The surface this binder covers, on an SMI1 / KNR4 family protein from Grimontia, is a largely hydrophobic patch formed by helices and bordered by acidic side chains and polar loops. The binder is a 66-residue minibinder that meets it mainly with helices 3 and 4.

Target sequence: MESGSKQKEEAFLIVKELVDTFLGTSGDGYALNVPADMRIGNVDDDGWCEWKSTDSSVTSEDIQAIEDGLGFKLPLLLSEYLTYKCLLMTDFSVRLPQTPCDNPLFEFMEYVTLYNEKFKSLDLFPFAYDENDAGPICLDIRGFHTNESAVVVYDYTYAGDPEYRGDLAWPDLKELFLHMISELKQYQ

Starting binder: SSIPLSEEQKEFIERVLEMVEEGKSDDEIIELVEDQRNRSVRLAVIFALLEENNDDLAREIVYVFR

A model of the two together, with the target as the first chain:
Amino acid sequence: MESGSKQKEEAFLIVKELVDTFLGTSGDGYALNVPADMRIGNVDDDGWCEWKSTDSSVTSEDIQAIEDGLGFKLPLLLSEYLTYKCLLMTDFSVRLPQTPCDNPLFEFMEYVTLYNEKFKSLDLFPFAYDENDAGPICLDIRGFHTNESAVVVYDYTYAGDPEYRGDLAWPDLKELFLHMISELKQYQ
Amino acid sequence: SSIPLSEEQKEFIERVLEMVEEGKSDDEIIELVEDQRNRSVRLAVIFALLEENNDDLAREIVYVFR
């Protein structure tokens, strides 16, 4: 109980650092399809608009519904990411799902459908995309403890090999998040 | 631990699944789900459809999801 609360607090603090650092370096950027409540100023003639983050409307009930449907718990870092802020242009070392305020689970749920269609049989849960377009970034969920799951790149050029299970990229999701924070701070 | 769905929420999900079994059009089903304002209930519908291997309808609901 209290140790679980400390793990949740640690995950939140890591997500907060990632997101706040990102907003500090890219927080007045431009995007297409900016939801009205995230707009700063007007949409230009080409559809671009400056955007701001808002608090996420994703609730613990939404996360529970997802976990019930999946049959496993999401890593705390991922559930804290979805519940913290609404964000656009989330291109880090991997492309995390965007969370626009009018449909904050859209891109995440596209990964859920991809999981169900293809990656469930591989015990891989896709949640992001490779920055070089090799394929999805997945949790290796061969086990029940997703906070400790390895993070792999599933490179589609090797998908024809029936023994291929992705290439190990990070030993766990925490190492990926710390890497993304480090890269953002390097470019400040 | 999950928060239990109300009987009304469970009935909504059952109604969506009944419409699928009755052969109602995707448009009719999507209209019903779009009126559901509780995101957790809409998520439960999506997962119920995925469990039934109705992936195309589930994806359509994701696209209109708010």

Every structure and outcome here is computed, and none is measured. Each candidate is compared with the parent sequence, the best design so far, which stays in place unless beaten. Swaps arrive in groups, so explanations for any single one are inferences. Residues belong to the binder unless marked as the target's.

Claim: the candidate with F47Y, D55N and F65Y binds better than the starting sequence. Agree or disagree?

Prediction: Disagree; it binds far worse. F47, on helix 3, lies against target I66, G69, L70, M109 and V112. Tyrosine hydrogen-bonds to the backbone of target I66 but loses target L70, and its hydroxyl may be costly in so greasy a site. N55 keeps the hydrogen bond to target N116, and Y65 the backbone bond to target N103.

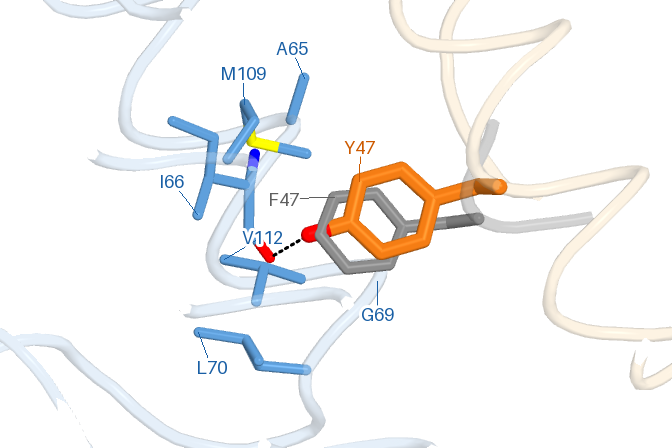
F47Y beside target I66, G69, L70 and M109, with the old side chain gray, the new one orange and target residues blue. Here and below, any dashes link polar atoms that lie close in one sampled model; the text counts only contacts that most of the models share.

How do R39L, R59Y and R66K change binding?

Prediction: They erode it. R39, on helix 3, forms a salt bridge with target D62 and hydrogen-bonds to target S57, whereas leucine merely touches the aspartate. On helix 4, R59Y trades a salt bridge with target E117 for a hydrogen bond to target E110. Removing positive charges from this acidic border probably hurts.

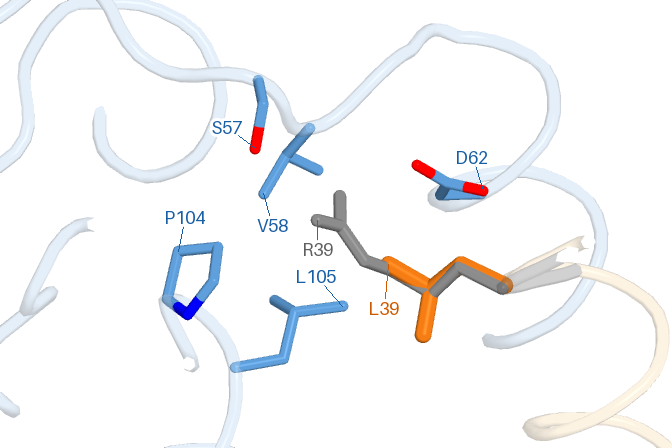
R39L near target S57, D62 and P104.

How would R39L, L43W and V62Y change the binder's engagement with the target?

Prediction: They weaken it greatly. In the parent sequence, L43 nestles among target D62, A65, I66, L105 and M109, while V62 meets target F106 and M109. Large aromatics may not fit there, but the candidate cannot be placed reliably, so its contacts are unknown.

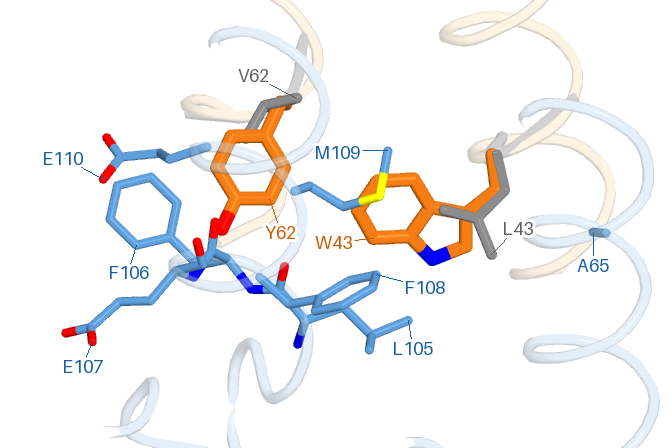
L43W and V62Y, laid onto the parent's pose, near target A65, L105, F106 and M109.

Is the candidate with L50M, D55E and F65M a stronger or weaker binder than the parent sequence?

Prediction: Neither, about on par with it. Position 50 shifts from target N116 to target V112 and T113, and M65 reaches target L105 and M109. This new packing may offset the loss of D55's hydrogen bond to target N116 and R59's salt bridge to target E117.

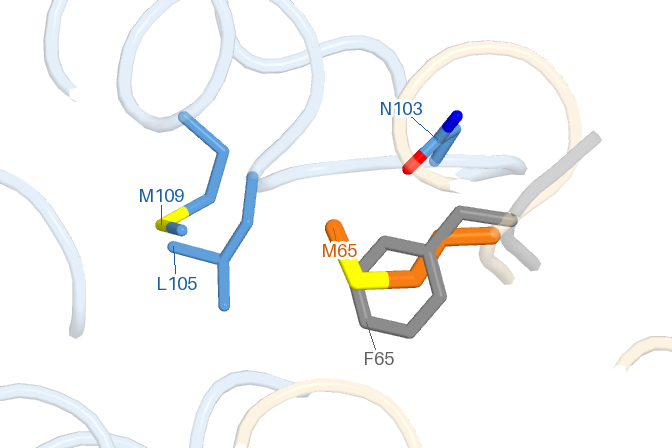
F65M with target N103, L105 and M109.

Claim: S2G, S40T and L50Q make a better binder. Agree or disagree?

Prediction: Disagree; binding is much worse. G2, in the opening loop, now only grazes target Q64, and Q50 gives up leucine's packing against target N116. T40 still hydrogen-bonds to target D62 but loses serine's bonds to the backbone of target E61 and D62. These modest changes do not fully explain so large a drop.

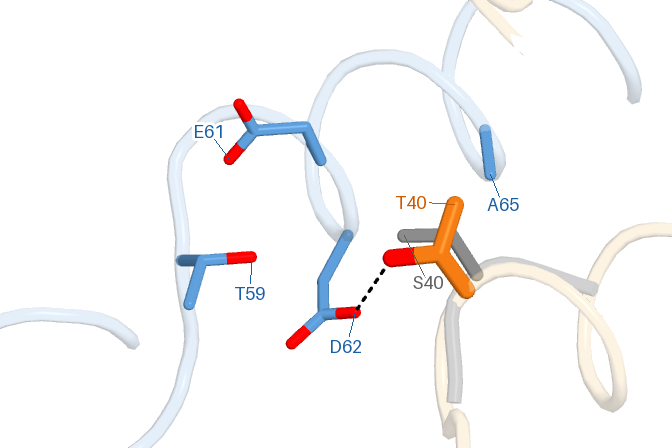
S40T beside target E61, D62 and A65.

Briefly, what do Q9K, S40P and R66N do to binding?

Prediction: They boost it, and this candidate becomes the parent sequence. P40 rests against target E61 and D62, where serine made hydrogen bonds. Proline often suits the first turn of a helix, so it may steady this end of helix 3. Position 9 has no lasting target contact before or after, and N66 only brushes target D102 and N103, though neither swap can be ruled out as a contributor.

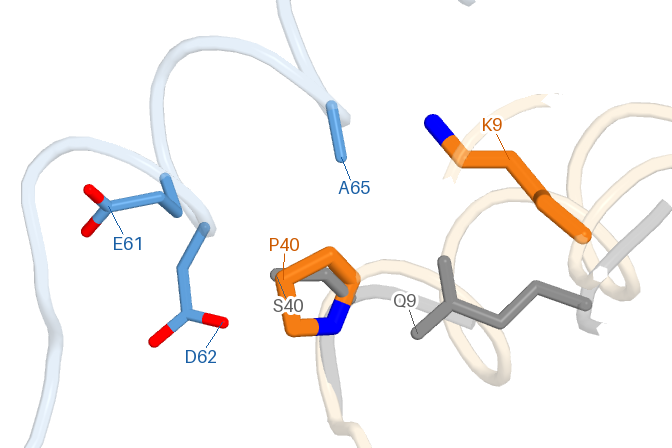
S40P and Q9K, with target E61, D62 and A65.

How would L32V, E34S and N66K alter engagement?

Prediction: They weaken it sharply. Positions 32 and 34, on helix 2, stay off the interface, and K66 settles against target D102. Yet R39 loses its hydrogen bonds to target S57 and its packing on target D62. Valine and serine favor helices less than the residues they replace, so the harm may travel through the fold.

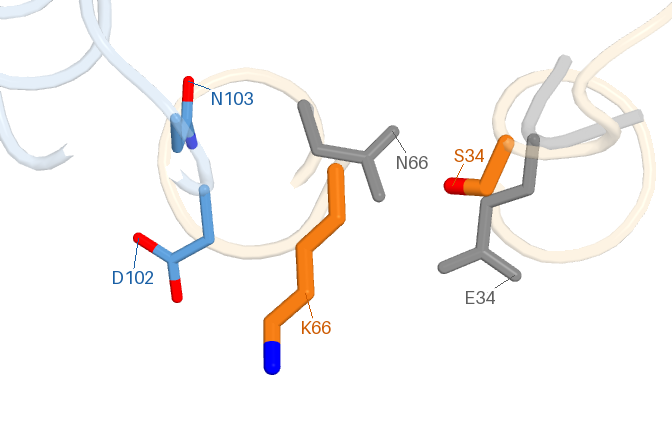
N66K and E34S, with target D102 and N103.

Do E8A, D55E and N66K give a stronger or weaker binder?

Prediction: Weaker. Position 8 makes no steady target contact, and positions 55 and 66 only skim the surface with either side chain. Elsewhere, L50 leaves target N116 and R59 loses its salt bridge to target E117. Those losses may matter, but the contacts do not show which swap causes them.

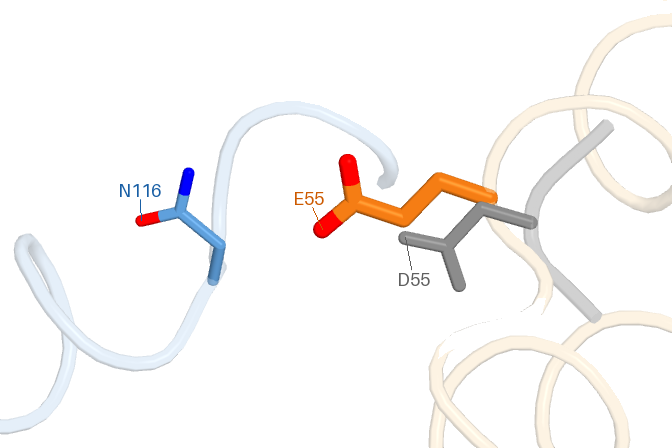
D55E next to target N116.

Claim: the candidate with F47L, D56E and R59Q outbinds the parent sequence. Agree or disagree?

Prediction: Disagree; it binds worse. L47 keeps target I66, G69 and L70 but misses target M109 and V112, which the phenyl ring reached. Neutral Q59 still touches target T113 but cannot form a salt bridge with target E117, and position 56 stays off the interface. A new salt bridge from K9 to target D68 apparently does not compensate.

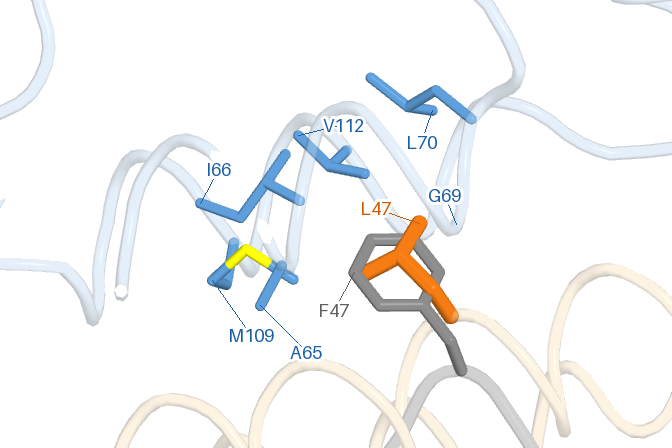
F47L among target I66, L70, M109 and V112.

In short, how do F47W, R59G and V62I affect binding?

Prediction: They erode it badly. W47 hydrogen-bonds to the backbone of target A65 but loses target M109, as does neighboring I46, suggesting that the larger ring seats differently. G59 gives up target T113 and E117, and glycine may also loosen helix 4. I62 retains valine's contacts.

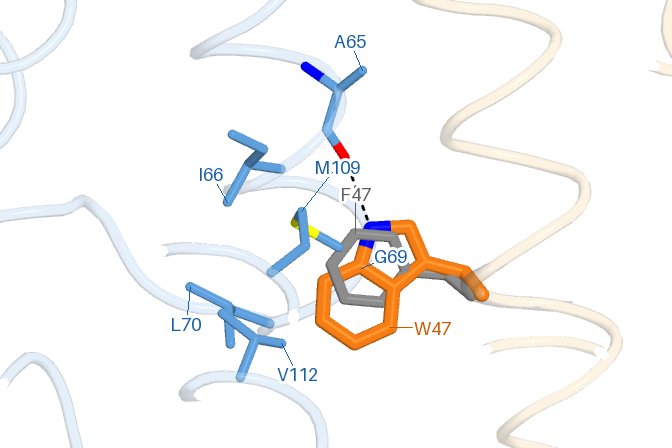
F47W among target A65, I66, M109 and V112.

What would R39F, L43K and F65Q do to engagement with the target?

Prediction: They weaken it severely. No dependable bound arrangement emerges, leaving only the parent's contacts to reason from. R39F removes the charge that pairs with target D62, while L43K would bring a charge against hydrophobic target I66, L105 and M109. F65 bonds to target N103 through its backbone, which glutamine could in principle also do.

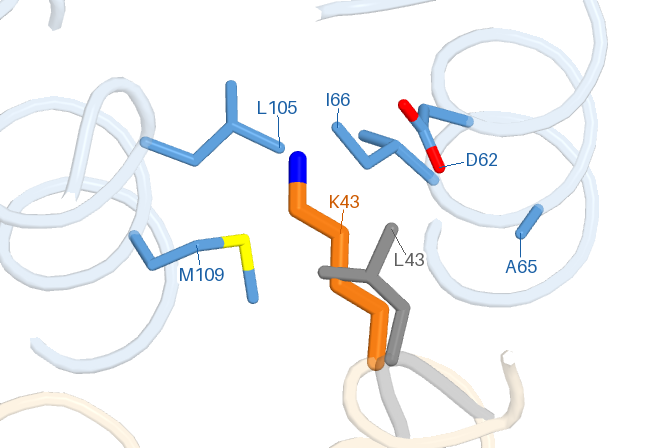
L43K, overlaid on the parent's pose, near target I66, L105 and M109.

With I46R, F47M and V64I, is the candidate stronger or weaker than the parent sequence?

Prediction: Far weaker. Its position on the target is uncertain. In the parent, I46 and F47 both lean on target M109, while V64 hardly meets the target. A charged arginine and a flexible methionine plausibly disrupt that hydrophobic center.

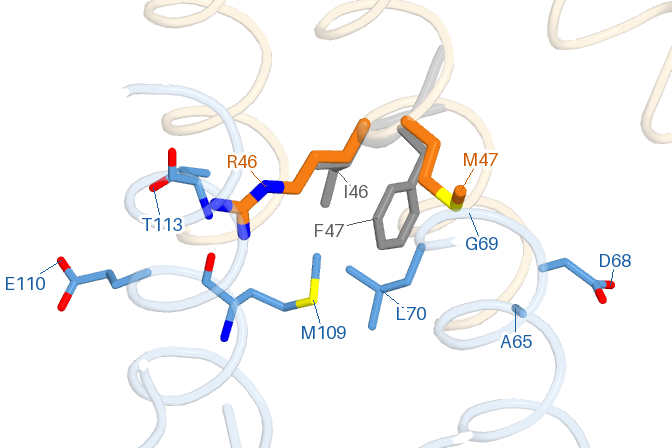
F47M and I46R, superimposed on the parent's pose, near target G69, L70 and M109.

Claim: L43I, F65V and N66K improve on the parent sequence. Agree or disagree?

Prediction: Agree; this candidate binds better and becomes the parent sequence. I43 keeps target D62, A65 and I66 while releasing target L105 and M109. In the tail, the backbone hydrogen bond to target N103 passes from position 65 to K66, which also packs against that asparagine. The tail may sit better this way, but the contacts alone do not establish why binding improves.

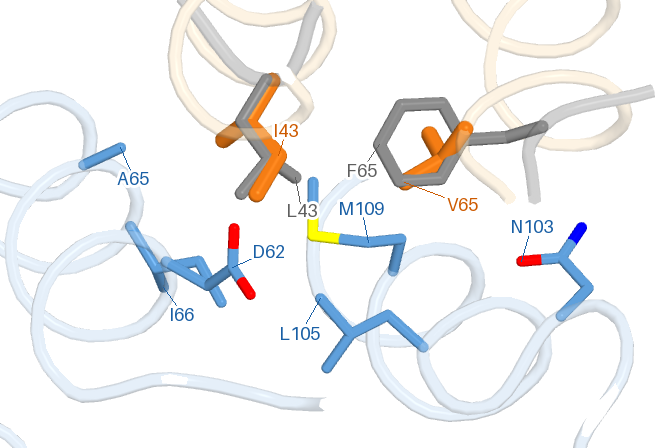
L43I and F65V with target D62, A65, I66 and N103.

How do E18K, V20A and F47L change binding?

Prediction: They erode it. Positions 18 and 20, on helix 1, have no steady target contact. Leucine at 47 again falls short of target M109 and V112, which strengthens the case for phenylalanine. E51 gains a salt bridge to target K120, but R59 loses its bridge to target E117.

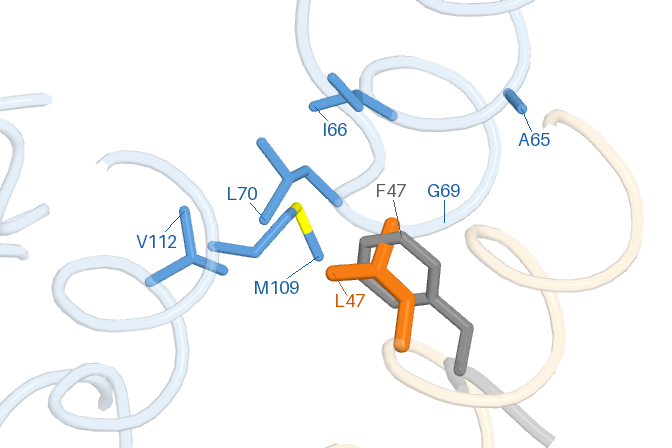
F47L beside target G69, L70, M109 and V112.

How would L5Y, P40H and D55S change engagement?

Prediction: They weaken it. H40 still touches target E61 but replaces proline's packing on target D62 with a backbone hydrogen bond. Position 5 stays clear of the target, and S55 loses a faint contact with target N116. Since contacts are gained elsewhere, the cost may lie in losing proline's rigidity.

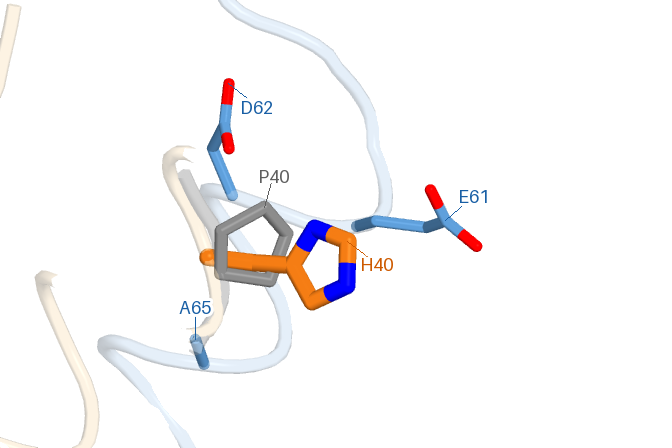
P40H near target E61, D62 and A65.

Is the candidate with R39Y, D55E and Y63V a stronger or weaker binder?

Prediction: Weaker. Y39 abandons target S57 and D62 to hydrogen-bond with target N103 and touch target L105. V63 keeps target N103 and F106, and E55 remains marginal. R59's salt bridge also disappears, so lost charge pairing is a likely reason.

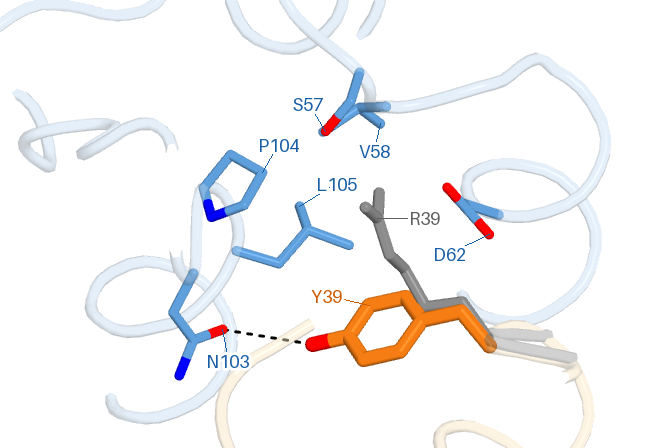
R39Y with target S57, D62, N103 and L105.

Claim: R39M, L50F and R59Q yield a better binder. Agree or disagree?

Prediction: Disagree; it binds far worse. M39 and Q59 still touch target D62 and T113, respectively, but the arginines' salt bridges and the hydrogen bonds to target S57 are gone. Position 50 moves from target N116 to target T113. Long neutral side chains seem poor substitutes for arginine here.

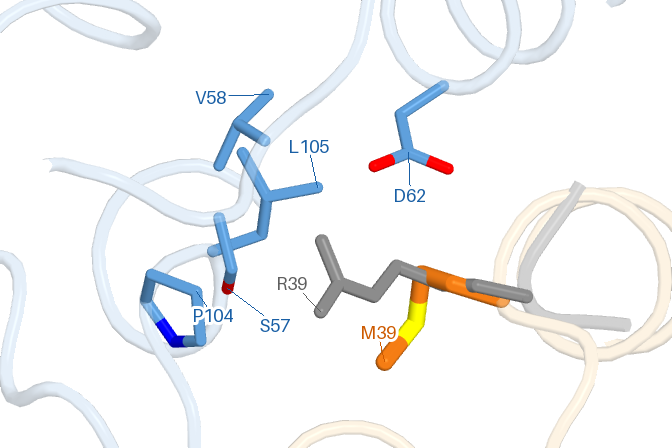
R39M beside target S57, D62 and P104.

Briefly, what do R39T, Y63V and K66L do to binding?

Prediction: They erode it. T39 touches target D62 without arginine's salt bridge or its bonds to target S57. L66 keeps the backbone bond to target N103 and reaches target M109, but V62 and V63 no longer bond to that asparagine. These polar losses probably outweigh the new packing.

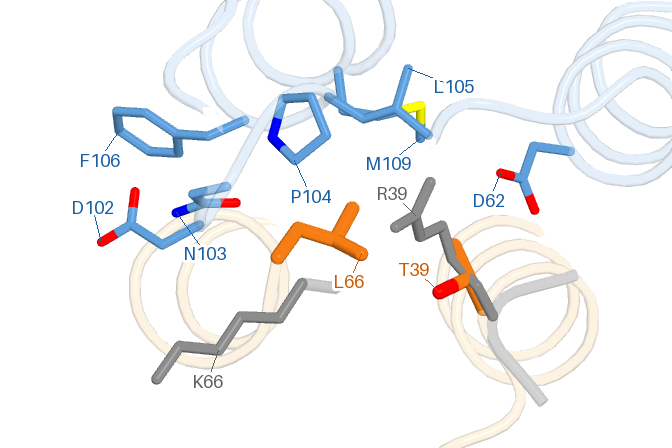
R39T and K66L with target D62, N103 and M109.

The best predicted binder overall carries Q9K, S40P, L43I, F65V and, by way of asparagine, R66K.

Final binder: SSIPLSEEKKEFIERVLEMVEEGKSDDEIIELVEDQRNRPVRIAVIFALLEENNDDLAREIVYVVK

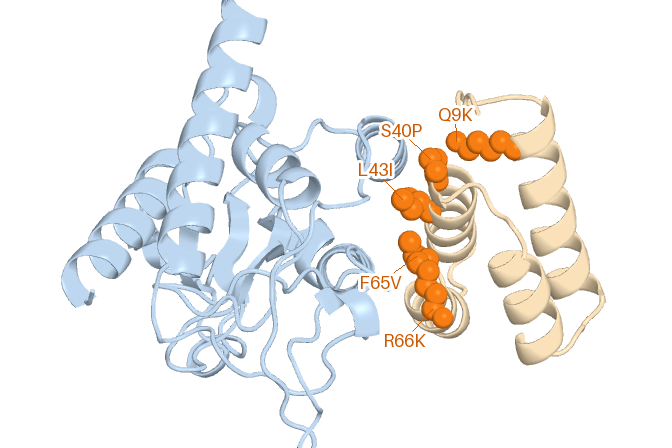
The whole final complex, with the target pale blue, the binder pale orange and side chains that differ from the start as orange spheres.

What, then, does this target want from a binder? The predictions favor a hydrophobic center flanked by positive charges, although no swap is tested alone. At the center, F47 spans target I66, G69, L70, M109 and V112, supported by aliphatic side chains at 43, 46 and 62. On the flanks, R39 pairs with target D62 and hydrogen-bonds to target S57, while R59 pairs with target E117. Every candidate that replaces F47, R39 or R59 is predicted to bind worse.

Around these, the predictions favor proline at 40 against target E61 and D62, leucine at 50 near target N116, and backbone hydrogen bonds from positions 62, 63 and 66 to target N103. Lysine at 66 appears in both better and worse candidates, so it is no gain to count on. The predictions argue against neutralizing the arginines, changing the size or polarity of the ring at 47, putting charges at 43 or 46, and crowding 43 and 62 with large aromatics. They also suggest caution with helix-weakening swaps, even away from the interface.